User: The target is elongation factor 1-beta from Nitrososphaerota, possibly a single domain of it: MAKVLMLIRVMPSDETVDLDGLVDKISKGLPEGIELRESKREPIAFGAESLLMAFTMPDEEGHAYALEEYLRSFPEIQEFVTEFVTRI

The starting antibody Fv is: VH: QVQLVESGGGLVKPGGSLRLSCAASGFTFSKYTMNWVRQAPGKGLEWVGRIDYDKDNPTTDHAAPVKGRFAISRDDSENTLYLQMNSLKTEDTAVYYCTTNLFSFVGSTLQTTSVWGQGTMVTVSS VL: DIQMTQSPSSLSASVGDRVTITCRAGQSIGKRLNWYQQKPGKAPKLLIYAAKYLASGVPSRFSGSGSGTDFTLTISSLQREDFATYYCQQHKGDDSFGGGTKVEIK

Where do they meet?

Model: Mostly on the target's strands, where L5, L7, L52 and F84 offer hydrophobic surface beside a charged stretch from E35 to E42. Both ends of the target also take part, including K3, T86, R87 and I88. Antibody residues here carry HC or LC for heavy or light chain, numbered sequentially along each, and all others are the target's. Every structure and outcome comes from computational prediction, not measurement.

User: Each round is compared with the template, the best design so far. LC Y49 lies against F84 and T86. Would Y to K at position 49 be expected to mature affinity?

Model: No, predicted affinity stays flat, so the template stands. Lysine keeps the F84 contact but leaves T86. Its long carbon chain may partly stand in for the ring.

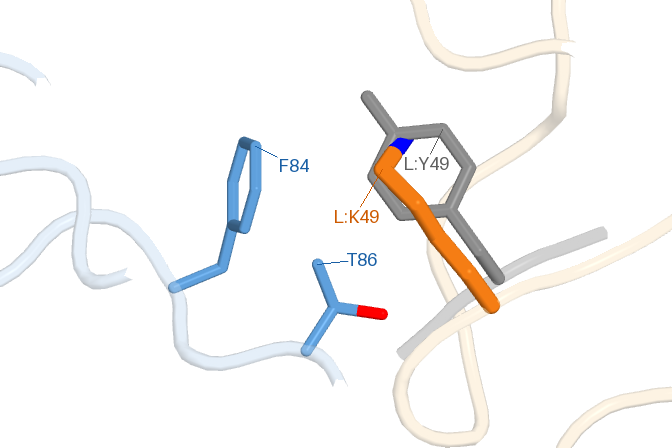
LC Y to K at position 49 with F84 and T86, showing the old side chain in gray, the new in orange and target residues in blue. In every panel, a dashed line is a polar contact in that particular model; the text goes by what most predictions agree on, which may be fewer bonds.

User: HC S104 only grazes E38. Is the variant with S to R at position 104 predicted to bind more strongly than the template?

Model: No, more weakly. Arginine also just grazes E38 and forms no salt bridge, so a nearby opposite charge is not enough. The contacts don't explain the loss itself.

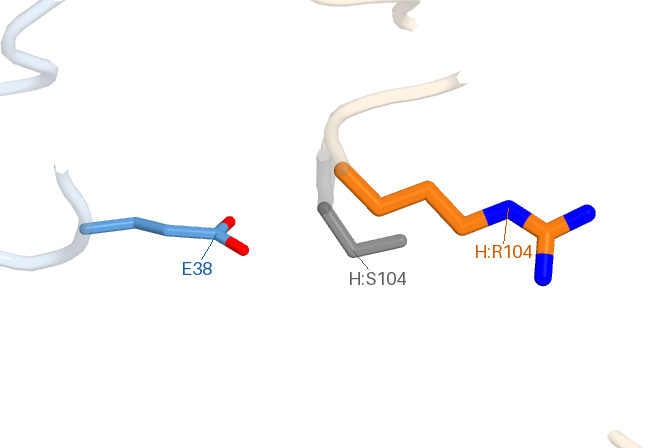
HC S to R at position 104, with E38.

User: LC H91 rests on T86 and R87, hydrogen bonding to R87 through both backbone and side chain. Does H to Y at position 91 weaken predicted binding?

Model: Yes, it does. Tyrosine still rests on both residues, but trades the R87 hydrogen bonds for a bond to the V85 backbone. Accommodating its hydroxyl may shift the loop unfavorably.

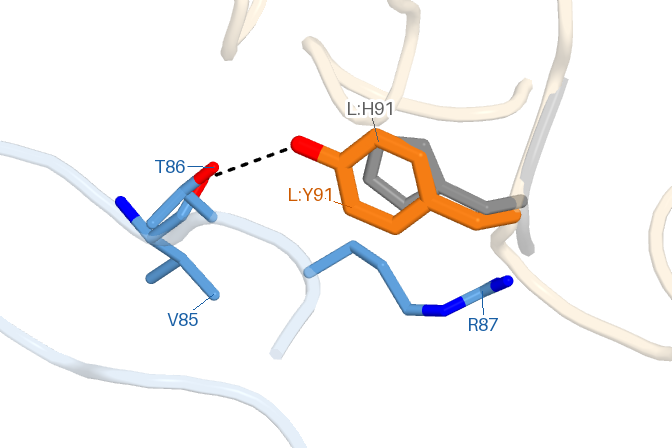
LC H to Y at position 91, with V85, T86 and R87.

User: HC F103 nestles among L5, R37, T56 and I88. Would F to V at position 103 count as affinity-maturing in the model?

Model: No, it erodes predicted affinity. Valine reaches only L5. It is hydrophobic, but probably too short to span the patch that the ring covers.

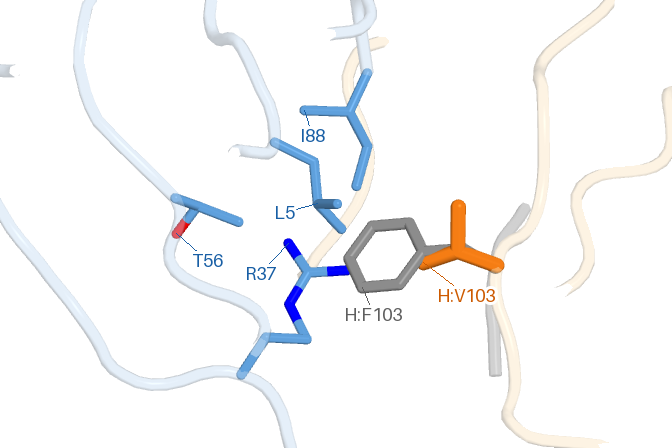
HC F to V at position 103, with L5, R37, T56 and I88.

User: Take two LC mutations together, Y to N at position 53 and H to F at position 91. LC Y53 touches F84 and bonds to the E83 backbone, while LC H91 holds T86 and R87. Is this variant predicted to be stronger than the template?

Model: Yes, stronger, and both mutations enter the template. LC N53 still touches F84 and LC F91 lies on T86 and R87, but the hydrogen bonds at both positions disappear. The contacts don't account for the gain, and neither mutation can be credited alone.

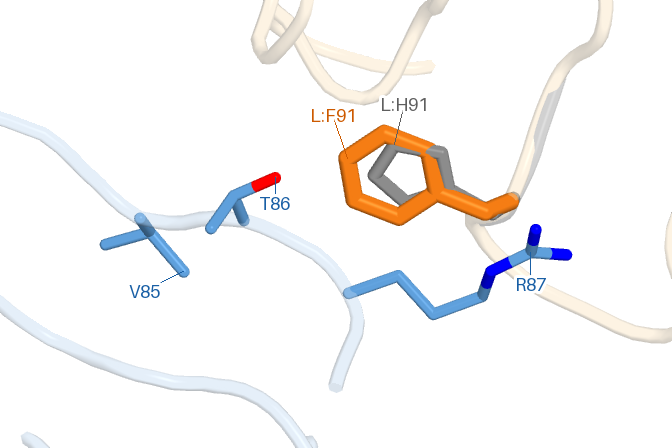
LC H to F at position 91, with V85, T86 and R87.

User: HC S108 sits against E42. Does S to T at position 108 make a weaker binder in the prediction?

Model: No, predicted binding is about the same, and serine stays. Threonine meets E42 too, so its extra methyl seems to fit without adding much.

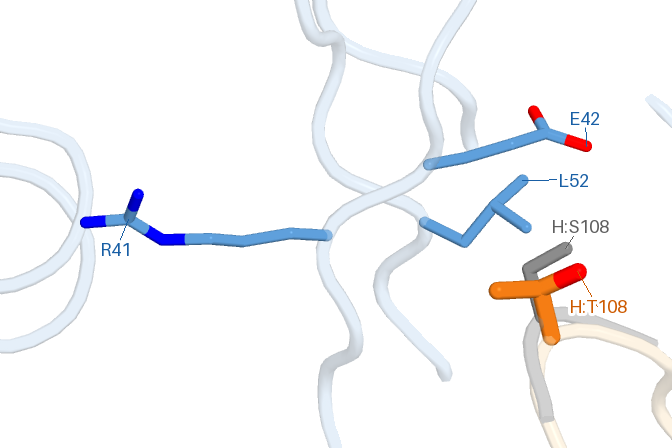
HC S to T at position 108, with R41, E42 and L52.

User: LC F91 now lies on T86 and R87. Would F to D at position 91 be expected to mature affinity?

Model: Yes, predicted affinity matures, and LC D91 joins the template. Aspartate hydrogen bonds to T86 and restores the bonds with R87, including to its backbone. A small polar group probably suits these exposed partners better than a ring. Its negative charge may also help near R87, though no salt bridge forms between them.

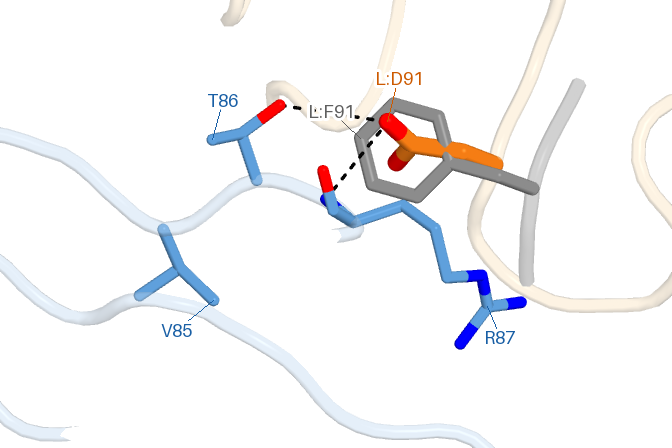
LC F to D at position 91, with V85, T86 and R87.

User: LC K52 has no lasting contact with the target. With K to S at position 52, is the variant a stronger predicted binder than the template?

Model: No, equivalent, so the template is unchanged. Serine makes no steady contact either, and the position probably lies too far away to matter much.

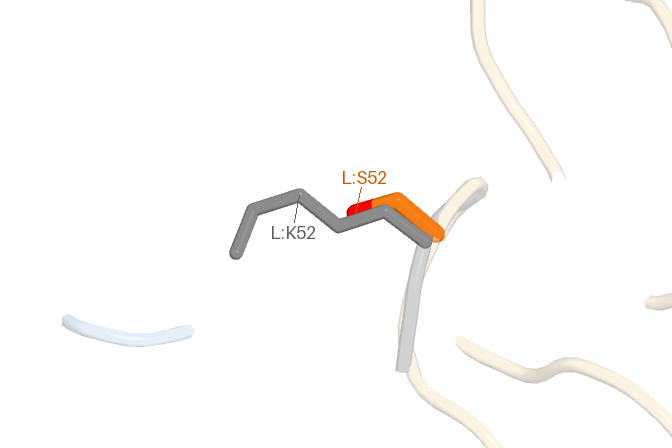
LC K to S at position 52, with no target residue near enough to draw.

User: HC F105 spreads across L7, E38, S39, K40 and L52. Does F to L at position 105 weaken modelled binding?

Model: Yes, it is weaker. Leucine keeps most of those neighbors and makes a backbone hydrogen bond to E38, but it loses L7, as does HC L110. The broad ring likely fills this surface better than a branched chain.

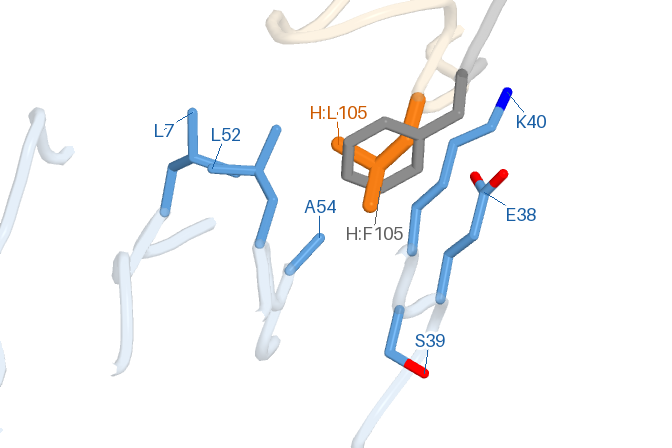
HC F to L at position 105, with L7, E38, S39, K40, L52 and A54.

User: LC G93 hydrogen bonds to R87 through its backbone. Would G to S at position 93 be a maturing change, as predicted?

Model: No, predicted affinity holds level, and glycine stays. Serine loses the bond and only brushes R87, which suggests that this particular bond is dispensable.

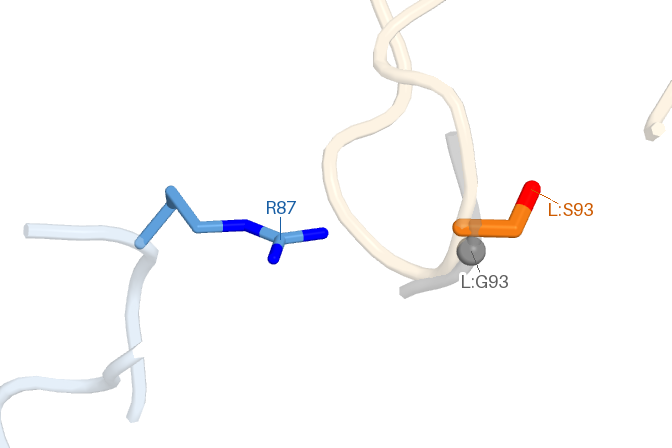
LC G to S at position 93, with R87.

User: HC N101 makes no consistent target contact. Is the variant with N to K at position 101 expected to bind more strongly than the template?

Model: Yes, more strongly, and HC K101 is carried forward. Lysine hydrogen bonds to the R87 backbone, probably because it can reach a carbonyl that asparagine cannot. The salt bridge from HC K31 to E35 and the backbone bond from HC F105 to E38 also return, and may contribute.

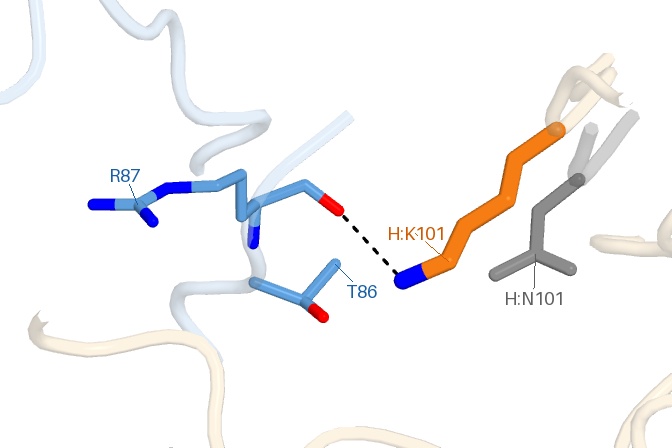
HC N to K at position 101, with T86 and R87.

User: Consider HC R to Q at position 50 with HC F to Y at position 103. HC R50 touches A2 and R87, whose positive charge it shares, and HC F103 covers L5, R37 and I88. Does the pair weaken predicted binding?

Model: Yes, so neither is kept. HC Q50 replaces the like-charge pairing with a hydrogen bond to R87, while HC Y103 keeps the ring's contacts and adds a bond to R37. Both look favorable, so the contacts leave the loss unexplained, and either mutation could be responsible.

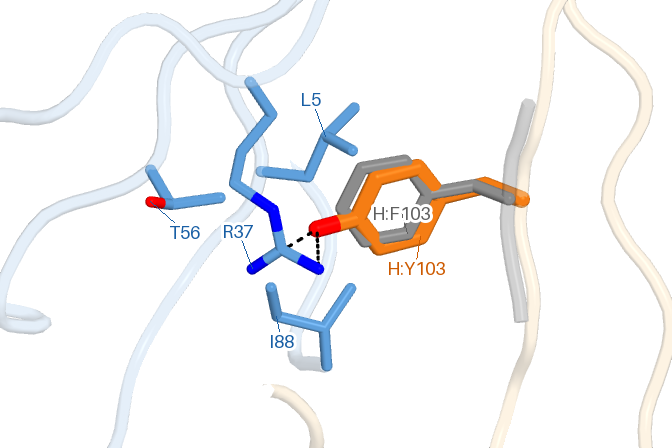
HC F to Y at position 103, with L5, R37, T56 and I88.

User: LC N53 skims F84, and LC D91 bonds to T86 and R87. Would N to R at position 53, together with D to H at position 91, be expected to mature affinity?

Model: No, predicted affinity erodes. LC R53 gains a salt bridge and a hydrogen bond with E83, and lies against F84. LC H91 retains a backbone bond to R87 but lacks the bond to T86. That loss may outweigh the gains, though this round cannot separate the mutations.

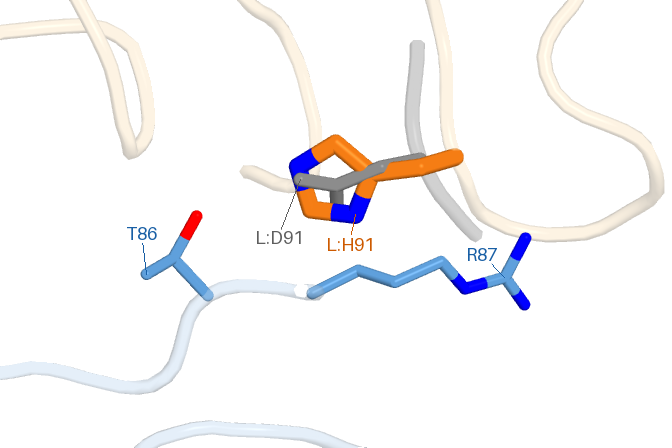
LC D to H at position 91, with T86 and R87.

User: Back at HC F103, on L5, R37 and I88, does F to L at position 103 give a stronger predicted binder than the template?

Model: No, a weaker one. Leucine touches L5 and E38 but leaves R37 and I88, and neighboring HC F105 loses L52. As with valine, a smaller aliphatic side chain seems unable to replace the ring.

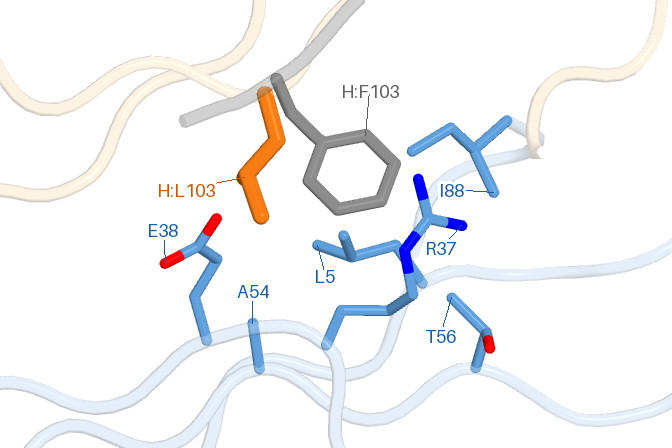
HC F to L at position 103, with L5, R37, E38, A54, T56 and I88.

User: What about HC F to W at position 103 with LC R to Y at position 32? HC F103 has those same partners, and LC R32 forms a salt bridge with D59 while sitting near R87. Is predicted binding weaker?

Model: Yes, far weaker. HC W103 keeps L5 and I88 but exchanges R37 for F84 and T86. LC Y32 lies on V4, T86 and R87 with no salt bridge, and LC D91 loses its bond to T86. The larger ring, the missing charge or both could be the cause.

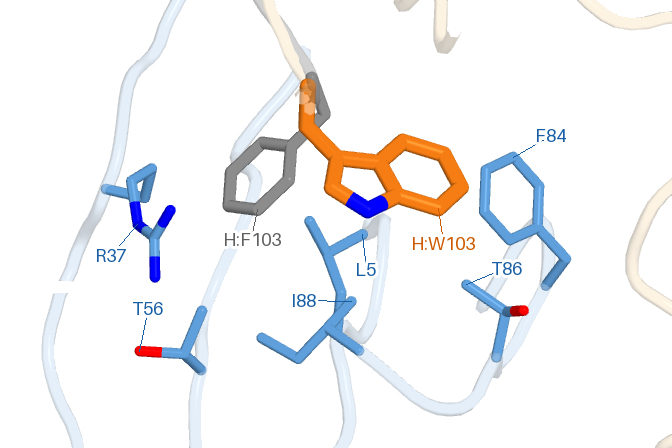
HC F to W at position 103, with L5, R37, T56, F84, T86 and I88.

User: HC Y32 makes only glancing contact with R37. Would Y to G at position 32 mature affinity in the model?

Model: No, predicted affinity stays flat, and tyrosine remains. Glycine has no steady target contact, so the ring apparently adds little to this interface.

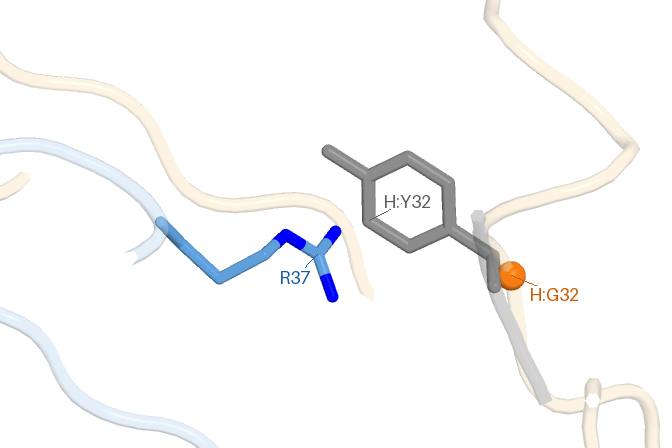
HC Y to G at position 32, with R37.

User: Take LC R to Y at position 32 alone, where arginine pairs with D59. Is that variant predicted to be stronger than the template?

Model: No, far weaker. Tyrosine lies against V4, V85, T86 and R87, but the D59 salt bridge is gone, and HC R50 loses A2 and R87. The charge pair likely matters more than added packing or relief from repulsion by R87. This mutation suffices for a large drop, leaving the earlier tryptophan's own effect unknown.

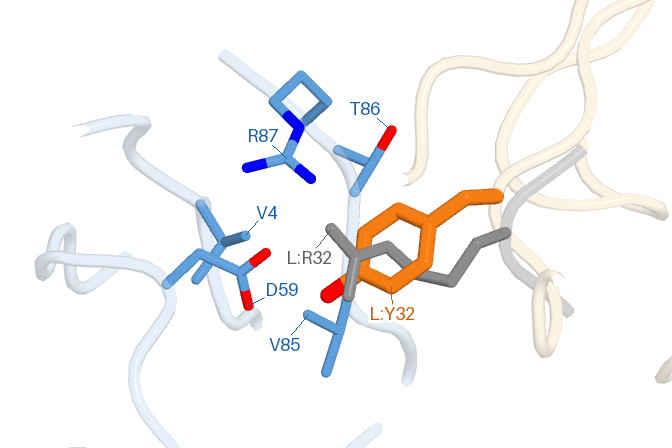
LC R to Y at position 32, with V4, D59, V85, T86 and R87.

User: LC D91 hydrogen bonds to T86 and R87. Does D to H at position 91, by itself, weaken predicted binding?

Model: Yes, it does. Histidine keeps the R87 bonds but only rests against T86, which points to the T86 bond or the negative charge as aspartate's advantage. It could also explain the earlier loss alongside LC R53, whose own effect remains uncertain.

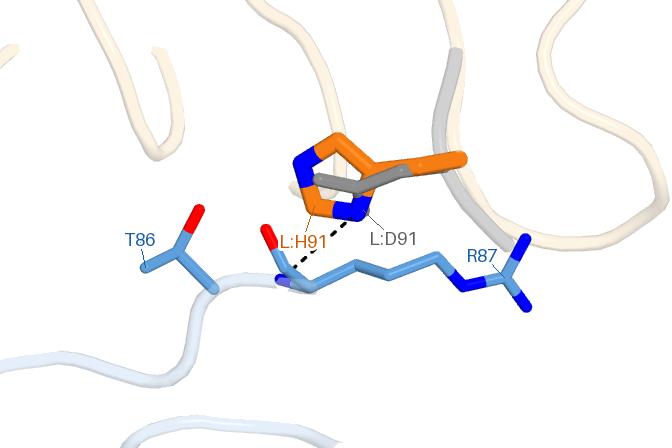
LC D to H at position 91, with T86 and R87.

User: Which design is best overall?

Model: The template with LC Y to N at position 53, LC H to D at position 91 and HC N to K at position 101. It is predicted to bind far better than the start, with a confidently modelled interface.

Its sequence is: VH: QVQLVESGGGLVKPGGSLRLSCAASGFTFSKYTMNWVRQAPGKGLEWVGRIDYDKDNPTTDHAAPVKGRFAISRDDSENTLYLQMNSLKTEDTAVYYCTTKLFSFVGSTLQTTSVWGQGTMVTVSS VL: DIQMTQSPSSLSASVGDRVTITCRAGQSIGKRLNWYQQKPGKAPKLLIYAAKNLASGVPSRFSGSGSGTDFTLTISSLQREDFATYYCQQDKGDDSFGGGTKVEIK

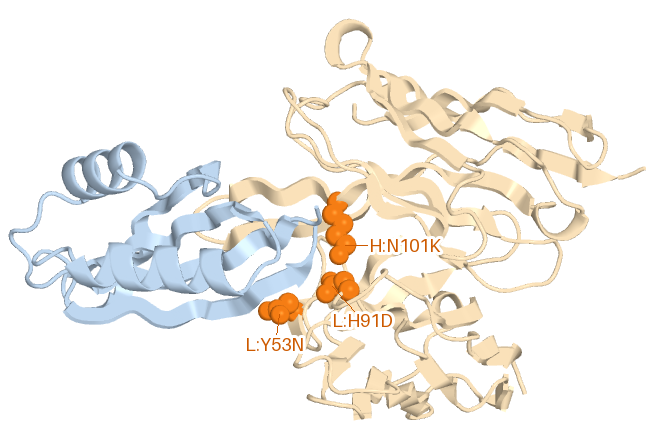
The whole final complex, with the target in pale blue, the binder in pale orange and side chains that differ from the start as orange spheres.

User: What does this target want from a binder?

Model: The predictions favor phenylalanine at HC 103, over L5, R37 and I88, and at HC 105, over E38 to K40 and L52. At the target's C-terminal end they favor polar partners: aspartate at LC 91 for T86 and R87, and lysine at HC 101 for the R87 backbone. Arginine at LC 32, paired with D59, appears especially important. HC K31, HC Y53, HC L110 and LC D95 also make contacts, but their contributions are untested.

They disfavor smaller aliphatic replacements for either phenylalanine, tyrosine at LC 32, rings in place of LC D91, and arginine at HC 104. LC 49, 52 and 93 and HC 32 and 108 tolerate the mutations tried, with no predicted gain.